An arginine stands on a loop of the target, directly beside an aspartate, so that opposite charges meet an approaching binder side by side. The target is a cupin type-2 domain-containing protein from Pseudomonadota, possibly one domain of a longer chain, and the binder is a helical minibinder of 94 residues.

Target sequence: MPKLDLDAIPQTNATGYPPPYDADVEGRHYRRLAPVGGLTKLGASHVVLQPGAFSSQRHWHEGQDELVVILQGEAILIENEGEIPVGPGDILAWPAGEKNGHRLHNRGDIPCVFLAISGGDRDTDRGEYPDIDMVFTPEGYFRKDGTPYPTKRVP

Starting binder: SLLVEMYEALELAQQRNDRGGSPGTAEGEAISEAIEIAAELIKAERAGSSSATSSSSGRKKLRKIRSLVAKLEGSPSLKDVVEKLQQVLKQILQ

In silico complex, binder last:
């Protein structure tokens, strides 16, 4: 079916971020769109960002383009140059290799809903989180001195 | 325990797949579902009423995790984690 049924797609707030960096994204709920649509060349998520939540830790990718379309509500876009408000109909794009770390913060009192799409060399991609002591590589998350972050332990 | 080893390997797979917070892939779906099932098995084992790895229900869940892990075989960045998971699952299911 070319028209996806969002209500039939489960939401999750799962994250691979190690503590304490996972706390900022607890209110980030998303539906994985690519598998339901049979898409294998990109990642795509329908994201509901609760009040107070961040979309991610602020980051940039060496090997992935990213595109975001704001569908409902409002958020603050946080980049190297500063912060600007974004709202419905705004389109945000970050090309692979641009070292402009970015994230969204919902500072309002209603959910912000957006579509997030990514494409590029997922298997070789790496990138950096400018505000914290973390990088991501094909092998996982590391401190900037090369020391690996531990995986999450069983709950 | 082997269940804990399995769970930690699944979490490493999630870490590698989530790179920069760009989820929404088929690999991410498989990993997330496998983690949920693995957590259920660990909770059942800690409850102590039956062995999660030997019951009919537990073995069905383990076979489901095995099928989800197989979906990750085409991902070069996950190769060693998939091999570890397959070895651990073989041991548990024997």
């Amino acid at each position: 079916m070319p028209k996806l049924d969002l209500d039939a797609i489960p939401q999750t707030n799962a994250t691979g971020y190690p503590p304490p960096y996972d706390a900022d994204v607890e209110g980030r709920h998303y539906r994985r769109l690519a598998p339901v649509g049979g898409l294998t060349k990109l990642g795509a998520s329908h994201v509901v960002l609760q009040p107070g939540a961040f979309s991610s830790q602020r980051h940039w990718h060496e090997g992935q383009d990213e595109l975001v379309v704001i569908l409902q509500g409002e958020a603050i876009l946080i980049e190297n140059e500063g912060e600007i408000p974004v709202g419905p109909g705004d389109i945000l794009a970050w090309p692979a290799g641009e070292k402009n770390g970015h994230r969204l913060h919902n500072r309002g009192d209603i959910p912000c809903v957006f579509l997030a799409i990514s494409g590029g060399d997922r298997d070789t991609d790496r990138g950096e989180y400018p505000d914290i002591d973390m990088v991501f590589t094909p092998e996982g998350y590391f401190r900037k001195d090369g020391t690996p972050y531990p995986t999450k332990r069983v709950p | 325990s082997l269940l804990v080893e399995m769970y930690e390997a699944l979490e490493l797979a999630q870490q590698r797949n989530d790179r920069g917070g760009s989820p929404g892939t088929a690999e991410g779906e498989a990993i997330s579902e496998a983690i949920e099932i693995a957590a259920e098995l660990i909770k059942a084992e800690r409850a102590g009423s039956s062995s999660a790895t030997s019951s009919s229900s537990g073995r069905k869940k383990l076979r489901k995790i095995r099928s989800l892990v197989a979906k990750l075989e085409g991902s070069p960045s996950l190769k060693d984690v998939v091999e570890k998971l397959q070895q651990v699952l073989k041991q548990i299911l024997q």

The arginine is target R122, and its neighbor is D123. In the starting model, the binder's first helix lies along the target's C-terminal tail, and the loop after that helix reaches toward the target's strands. Every structure and outcome here comes from a computer model, with nothing measured. Each candidate carries a pair of binder edits and is compared with the baseline, the best design so far.

## Candidate 1: positions 15 and 28

Q to S at position 15 and G to Y at position 28 are together disfavored by the calculation. Binder Q15, in helix 1, rests against target G140 and Y141 and hydrogen bonds to the Y141 backbone; the shorter serine hardly reaches Y141. The new tyrosine in helix 2 leans on target R32, but the whole pose shifts, making blame hard to assign. The starting design remains the baseline.

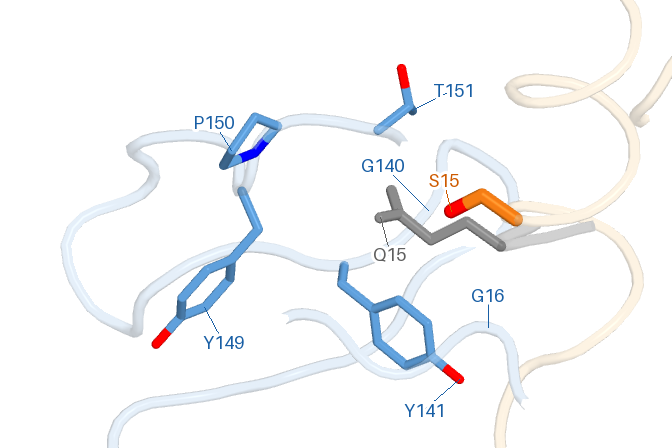
Q to S at position 15 near target G140, Y141 and T151, with the old side chain gray, the new one orange and target residues blue. Dashes in these pictures mark polar contacts in a single prediction; the discussion ignores those that don't recur across predictions.

## Candidate 2: positions 32 and 75

With S to Q at position 32 and S to R at position 75, the binder is predicted to bind more tightly. The serine at 32, in helix 2, only grazes target T12, A14 and R32. Glutamine is long enough to lie against them and hydrogen bond to T12 and R32. At loop position 75, a hydrogen bond to target D123 becomes a salt bridge, despite the like charge of nearby target R122. Binder E27 also gains a salt bridge to R122. Either edit could be responsible, and both enter the baseline.

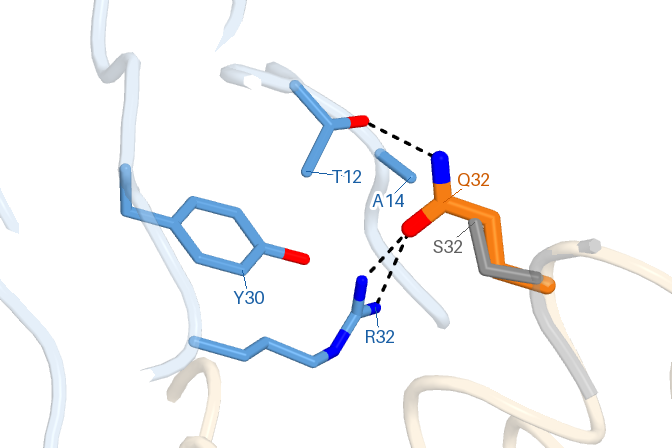
S to Q at position 32, with target T12, A14, Y30 and R32.

## Candidate 3: positions 15 and 75

Combining Q to N at position 15 with R to M at position 75 scores far below the baseline. Asparagine hydrogen bonds to the backbone of target Y141, in place of the bond that glutamine now makes to target P150. Uncharged methionine gives up the salt bridge to target D123, and binder E27 loses its bridge to target R122. The missing charge pairs are a plausible cause, and neither edit is kept.

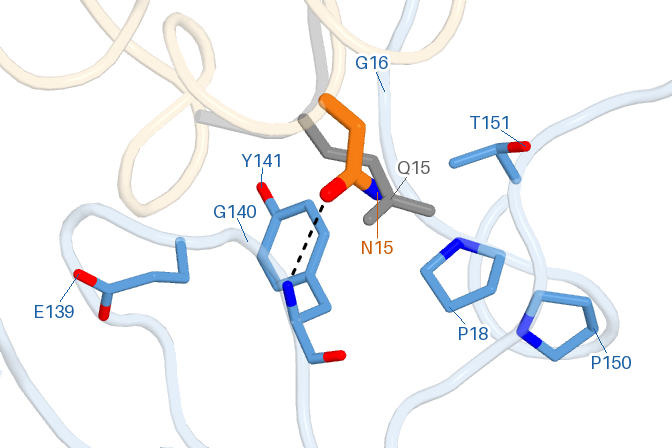
Q to N at position 15, with target G140, Y141 and P150.

## Candidate 4: positions 11 and 46

E to D at position 11 and R to G at position 46 leave the prediction about level. Aspartate keeps the contact of helix 1 with target K152, bonds to its backbone and reaches T151. Glycine in helix 2 abandons the arginine's hydrogen bond to the backbone of target P155. That bond may be dispensable, or the edits may offset each other. The baseline stays.

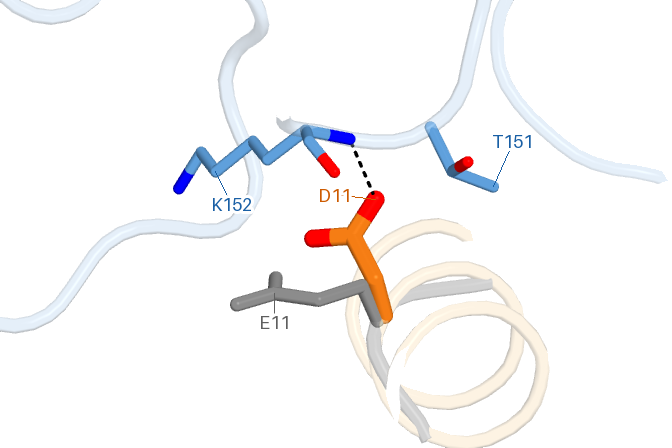
E to D at position 11, beside target T151 and K152.

## Candidate 5: positions 14 and 19

The calculation favors Q to R at position 14 together with R to K at position 19. In helix 1, the longer arginine covers target T15 as well as G16, although it approaches the positive target K152. In the loop, lysine preserves the hydrogen bond to the backbone of target R122 and the contact with F136, and adds contact with the acidic D125. These modest additions may explain the gain, and both edits are carried forward.

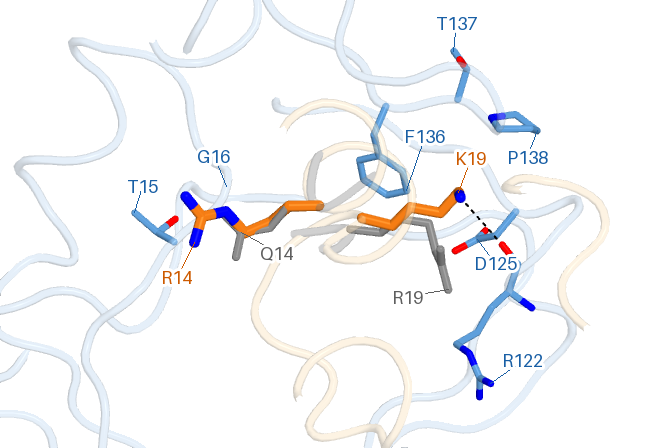
R to K at position 19 and Q to R at position 14, with target T15, G16, R122, D125 and F136.

## Candidate 6: positions 8 and 26

E to L at position 8, paired with A to L at position 26, is predicted to bind more weakly. Binder E8 only skims target T151, whereas leucine settles against V154. Position 26 meets target P35 with either side chain. Elsewhere, binder K19 leaves target D125 and binder G20 loses a backbone bond to target Y17, so the added hydrophobic bulk may come at the loop's expense. Both edits are dropped.

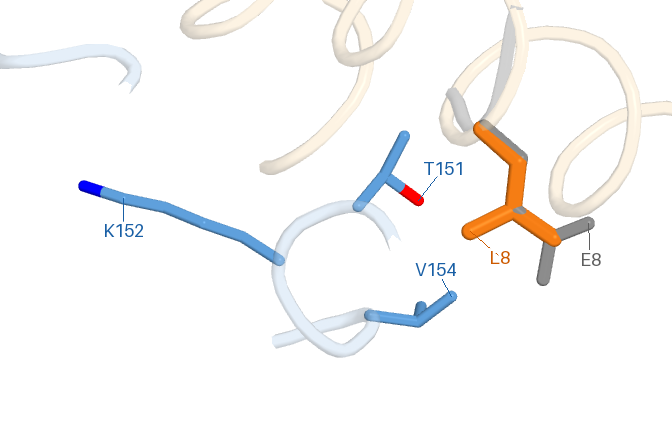
E to L at position 8, near target T151, K152 and V154.

## Candidate 7: positions 8 and 15

This candidate carries E to D at position 8 and Q to H at position 15, and it scores below the baseline. Position 8 remains at the fringe of the interface. Histidine lies against target Y141, Y149 and T151, but lacks the glutamine's hydrogen bonds to the backbones of Y141 and P150. A ring apparently substitutes poorly for a flexible amide here, and the baseline is unchanged.

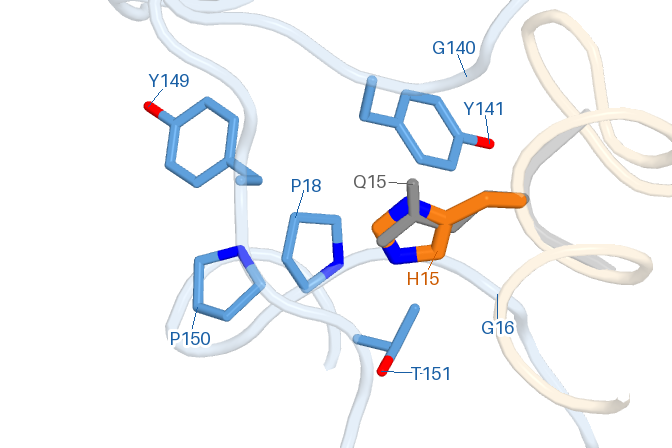
Q to H at position 15, among target Y141, Y149, P150 and T151.

## Candidate 8: positions 22 and 76

S to W at position 22 with P to Y at position 76 is disfavored. The small loop serine hydrogen bonds to target Y30 and, through its backbone, to S45. Tryptophan sits elsewhere, against target Q64, G119, G120 and R122, while binder P23 and G24 lose backbone bonds to target A44 and A34, respectively. Tyrosine in helix 4 keeps the contact with target D123 and adds a backbone bond. The disturbed loop is the likelier cost, and neither edit survives.

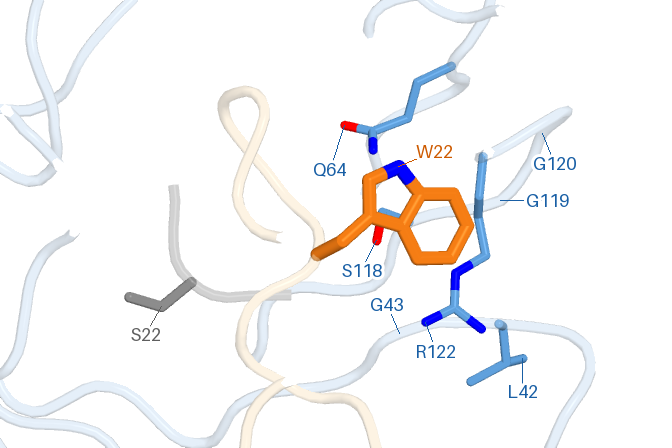
S to W at position 22, with the old binder laid onto the new pose near target Q64, G119, G120 and R122.

## Candidate 9: positions 12 and 23

The calculation sees little difference after L to F at position 12 and P to S at position 23. Phenylalanine touches target T151 just as leucine does. The loop trades hydrogen bonds: position 23 exchanges target A44 for R32, bonds to target S45 disappear, and others form to target Y141 and T15. Gains and losses seem to balance, so the baseline holds.

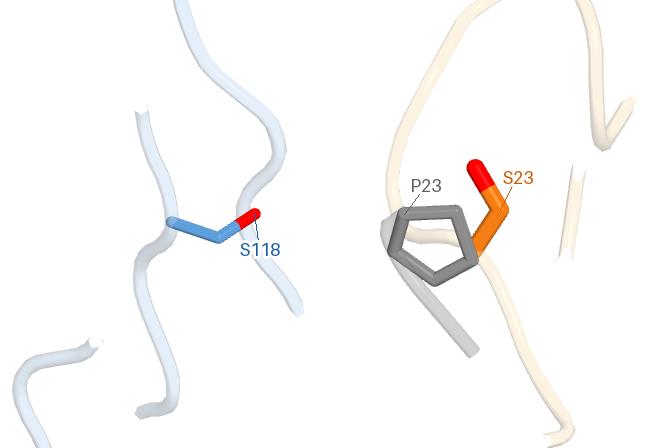
P to S at position 23, shown with target S118.

## Candidate 10: positions 27 and 29

Making E to V at position 27 and E to N at position 29 gives much weaker predicted binding. Valine cannot replace the salt bridge from binder E27 to target R122 and finds no lasting contact. Asparagine moves from target P35 to a hydrogen bond with target R32. Helix 2 thus sheds negative charge near target arginines, which probably hurts. The pair is discarded.

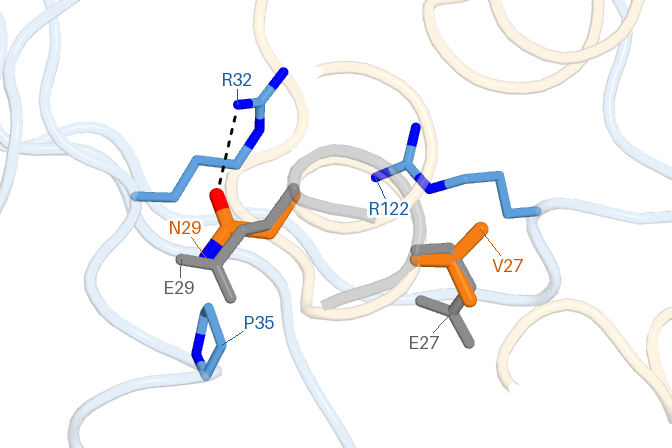
E to N at position 29 and E to V at position 27, with target R32, P35 and R122.

## Candidate 11: positions 46 and 75

R to I at position 46 plus R to K at position 75 scores below the baseline. Isoleucine loses hold of target V154 and P155. Lysine, though still positive, scarcely meets target D123, and the salt bridge is gone. Since candidate 4 tolerates the loss of binder R46, suspicion falls on position 75, where arginine's longer reach and broad charged tip may matter. Both arginines stay.

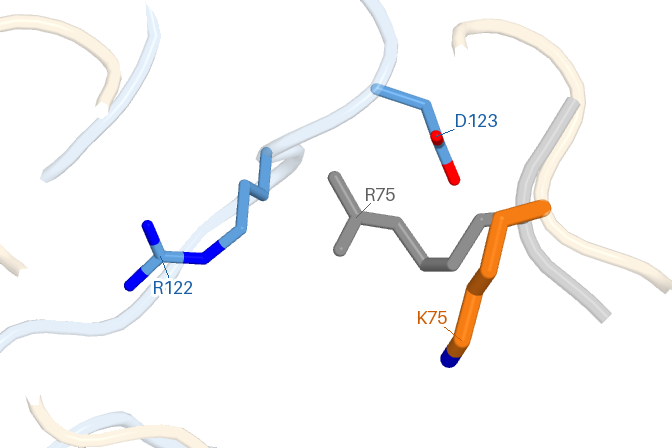
R to K at position 75, beside target R122 and D123.

## Candidate 12: positions 7 and 24

Predicted binding weakens with Y to F at position 7 and G to N at position 24. Phenylalanine retains the contacts with target V154 and P155 and adds R153. Binder G24 uses its backbone to bond with target A34, A44 and S45; asparagine bonds to S45 and presses on G43 and A44, but those backbone links vanish. Having no side chain probably lets glycine approach closely. The baseline is retained.

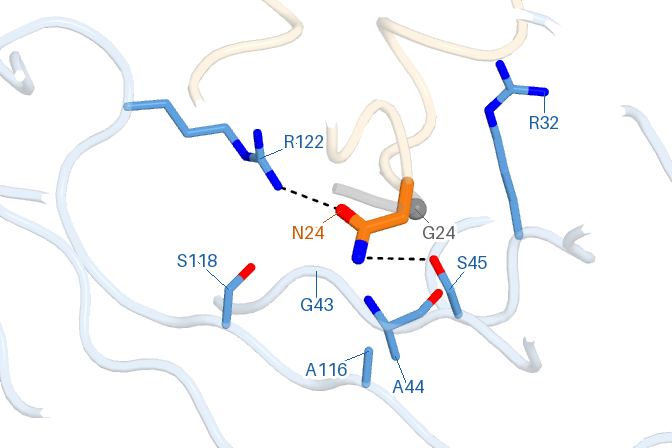
G to N at position 24, with target G43, A44 and S45.

## Candidate 13: positions 19 and 22

K to R at position 19 and S to E at position 22 score about the same as the baseline. Arginine spreads new hydrogen bonds to target D125, T137, Y129 and Y141. Glutamate forms a salt bridge with target R32 but surrenders the serine's bonds to Y30 and S45. A busier interface is not necessarily a better one, and neither edit is adopted.

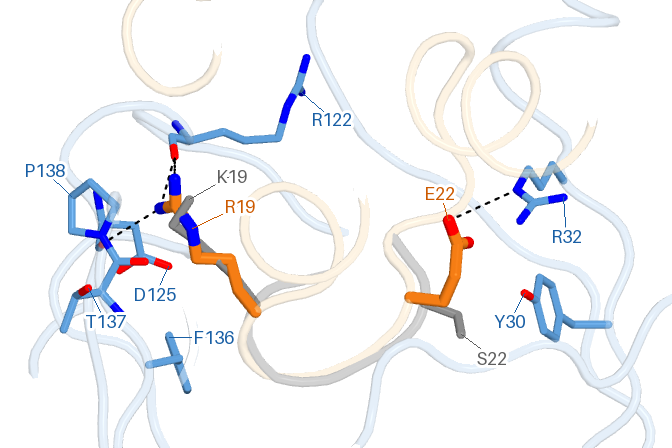
K to R at position 19 and S to E at position 22, with target Y30, R32, D125 and T137.

## Candidate 14: positions 16 and 26

The calculation strongly disfavors R to K at position 16 combined with A to F at position 26. Binder R16, in helix 1, lies across target P138 and E139 and bonds to the E139 backbone. Lysine gains a salt bridge to E139 but loses both that bond and P138. Phenylalanine meets only target P35, as alanine does. Lost fit at 16 or excess bulk at 26 could be the cause, and both edits are set aside.

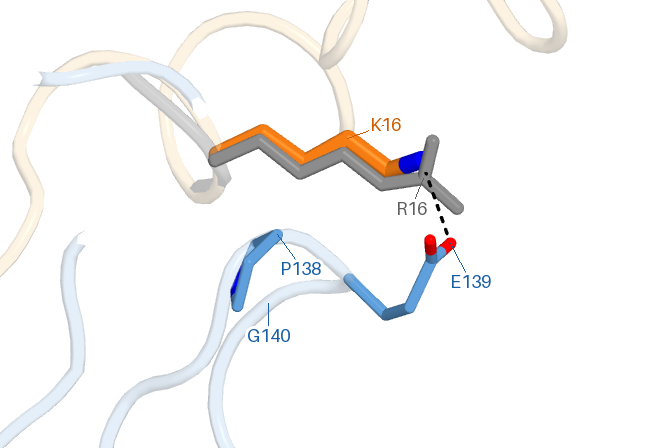
R to K at position 16, against target P138, E139 and G140.

## Candidate 15: positions 11 and 77

With E to Y at position 11 and S to V at position 77, the design scores below the baseline. Tyrosine leaves target K152 and bonds to the backbones of target G16 and Y17, while binder Q15 loses its bond to target Y141. In helix 4, valine keeps a backbone bond to target D123 and touches P138, but has no hydroxyl for the serine's side-chain bond to D123. Either disruption could outweigh the new contacts, and the baseline stands.

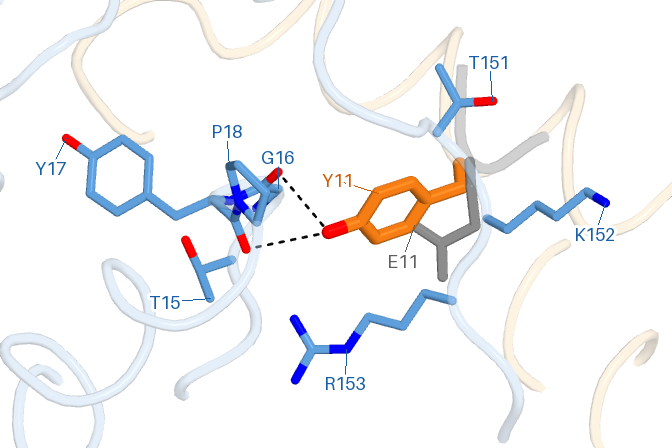
E to Y at position 11, among target G16, Y17, T151, K152 and R153.

## Candidate 16: positions 8 and 16

E to F at position 8 and R to M at position 16 are predicted to weaken binding. Phenylalanine reaches target V154, as leucine does in candidate 6. Methionine still touches target E139 but, like lysine, loses P138 and the backbone hydrogen bond, suggesting that arginine's shape and donor groups suit this spot. The binder's loop also loses bonds to target A44 and S45. Neither edit is carried on.

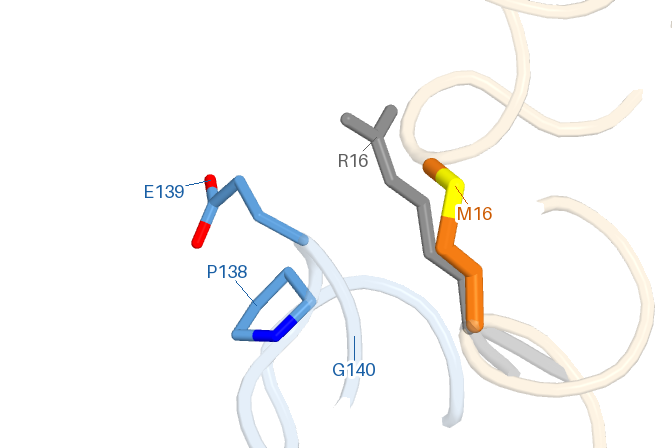
R to M at position 16, next to target P138, E139 and G140.

## Candidate 17: positions 14 and 75

Restoring the starting residues, R to Q at position 14 and R to S at position 75, is disfavored by the calculation. Glutamine keeps target G16 but loses T15, and serine offers target D123 a hydrogen bond in place of a salt bridge. Other contacts hold steady, which suggests that at least one of these arginines helps directly despite a like charge nearby. Both remain in the baseline.

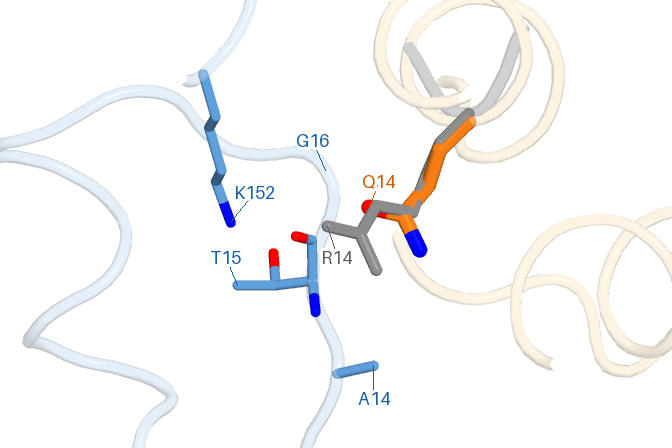
R to Q at position 14, with target T15, G16 and K152.

## Candidate 18: positions 15 and 27

The pairing of Q to R at position 15 and E to D at position 27 scores far below the baseline. Arginine keeps the bond to target P150 but swaps the Y141 bond for one to target G16, and neighboring binder residues lose contact with target T151 and T15. Aspartate has the glutamate's charge, yet is apparently too short to bridge to target R122. Neither edit is kept.

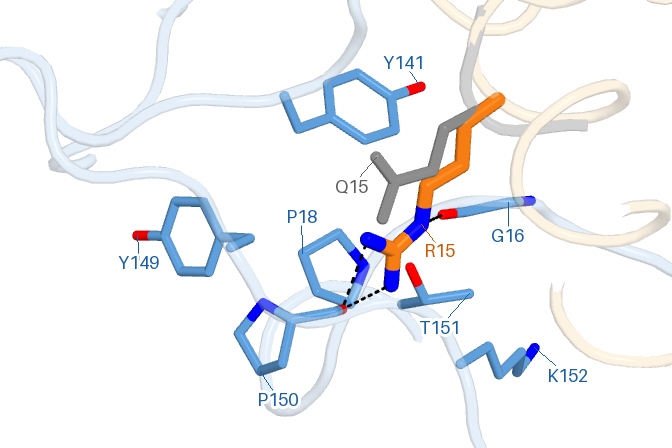
Q to R at position 15, among target G16, Y141, P150 and T151.

## What the target wants

The best design overall is candidate 5, which has R14, K19, Q32 and R75 in place of the starting residues. It scores far above the start, with a confidently predicted interface.

Final binder: SLLVEMYEALELARQRNDKGGSPGTAEGEAIQEAIEIAAELIKAERAGSSSATSSSSGRKKLRKIRSLVAKLEGRPSLKDVVEKLQQVLKQILQ

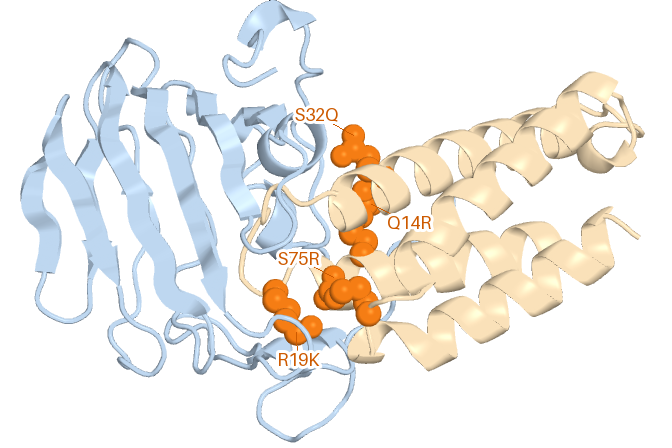
The whole final complex, with the target pale blue, the binder pale orange and side chains that differ from the start as orange spheres.

Because the edits come in pairs, each preference is an inference. Around target R122 and D123, the predictions favor complementary charges with enough reach: binder E27 for the arginine, and binder R75, supported by the S77 hydroxyl, for the aspartate. In helix 1, they favor Q15 for bonding to the backbones of target Y141 and P150, and R16 for lying across target P138 and E139. Binder R14 over target T15 and G16, and Q32 against target T12, A14 and R32, belong to the favored pairs.

The binder's loop appears to need close backbone contact with target A34, A44 and S45, best served by glycine at 24. There is some latitude at binder positions 12, 19, 23 and 46, and for glutamate at 22. The predictions weigh against tryptophan at 22, large hydrophobic groups at 8 or 26, and seemingly conservative swaps that shorten a side chain or change its tip at 15, 16, 27 and 75.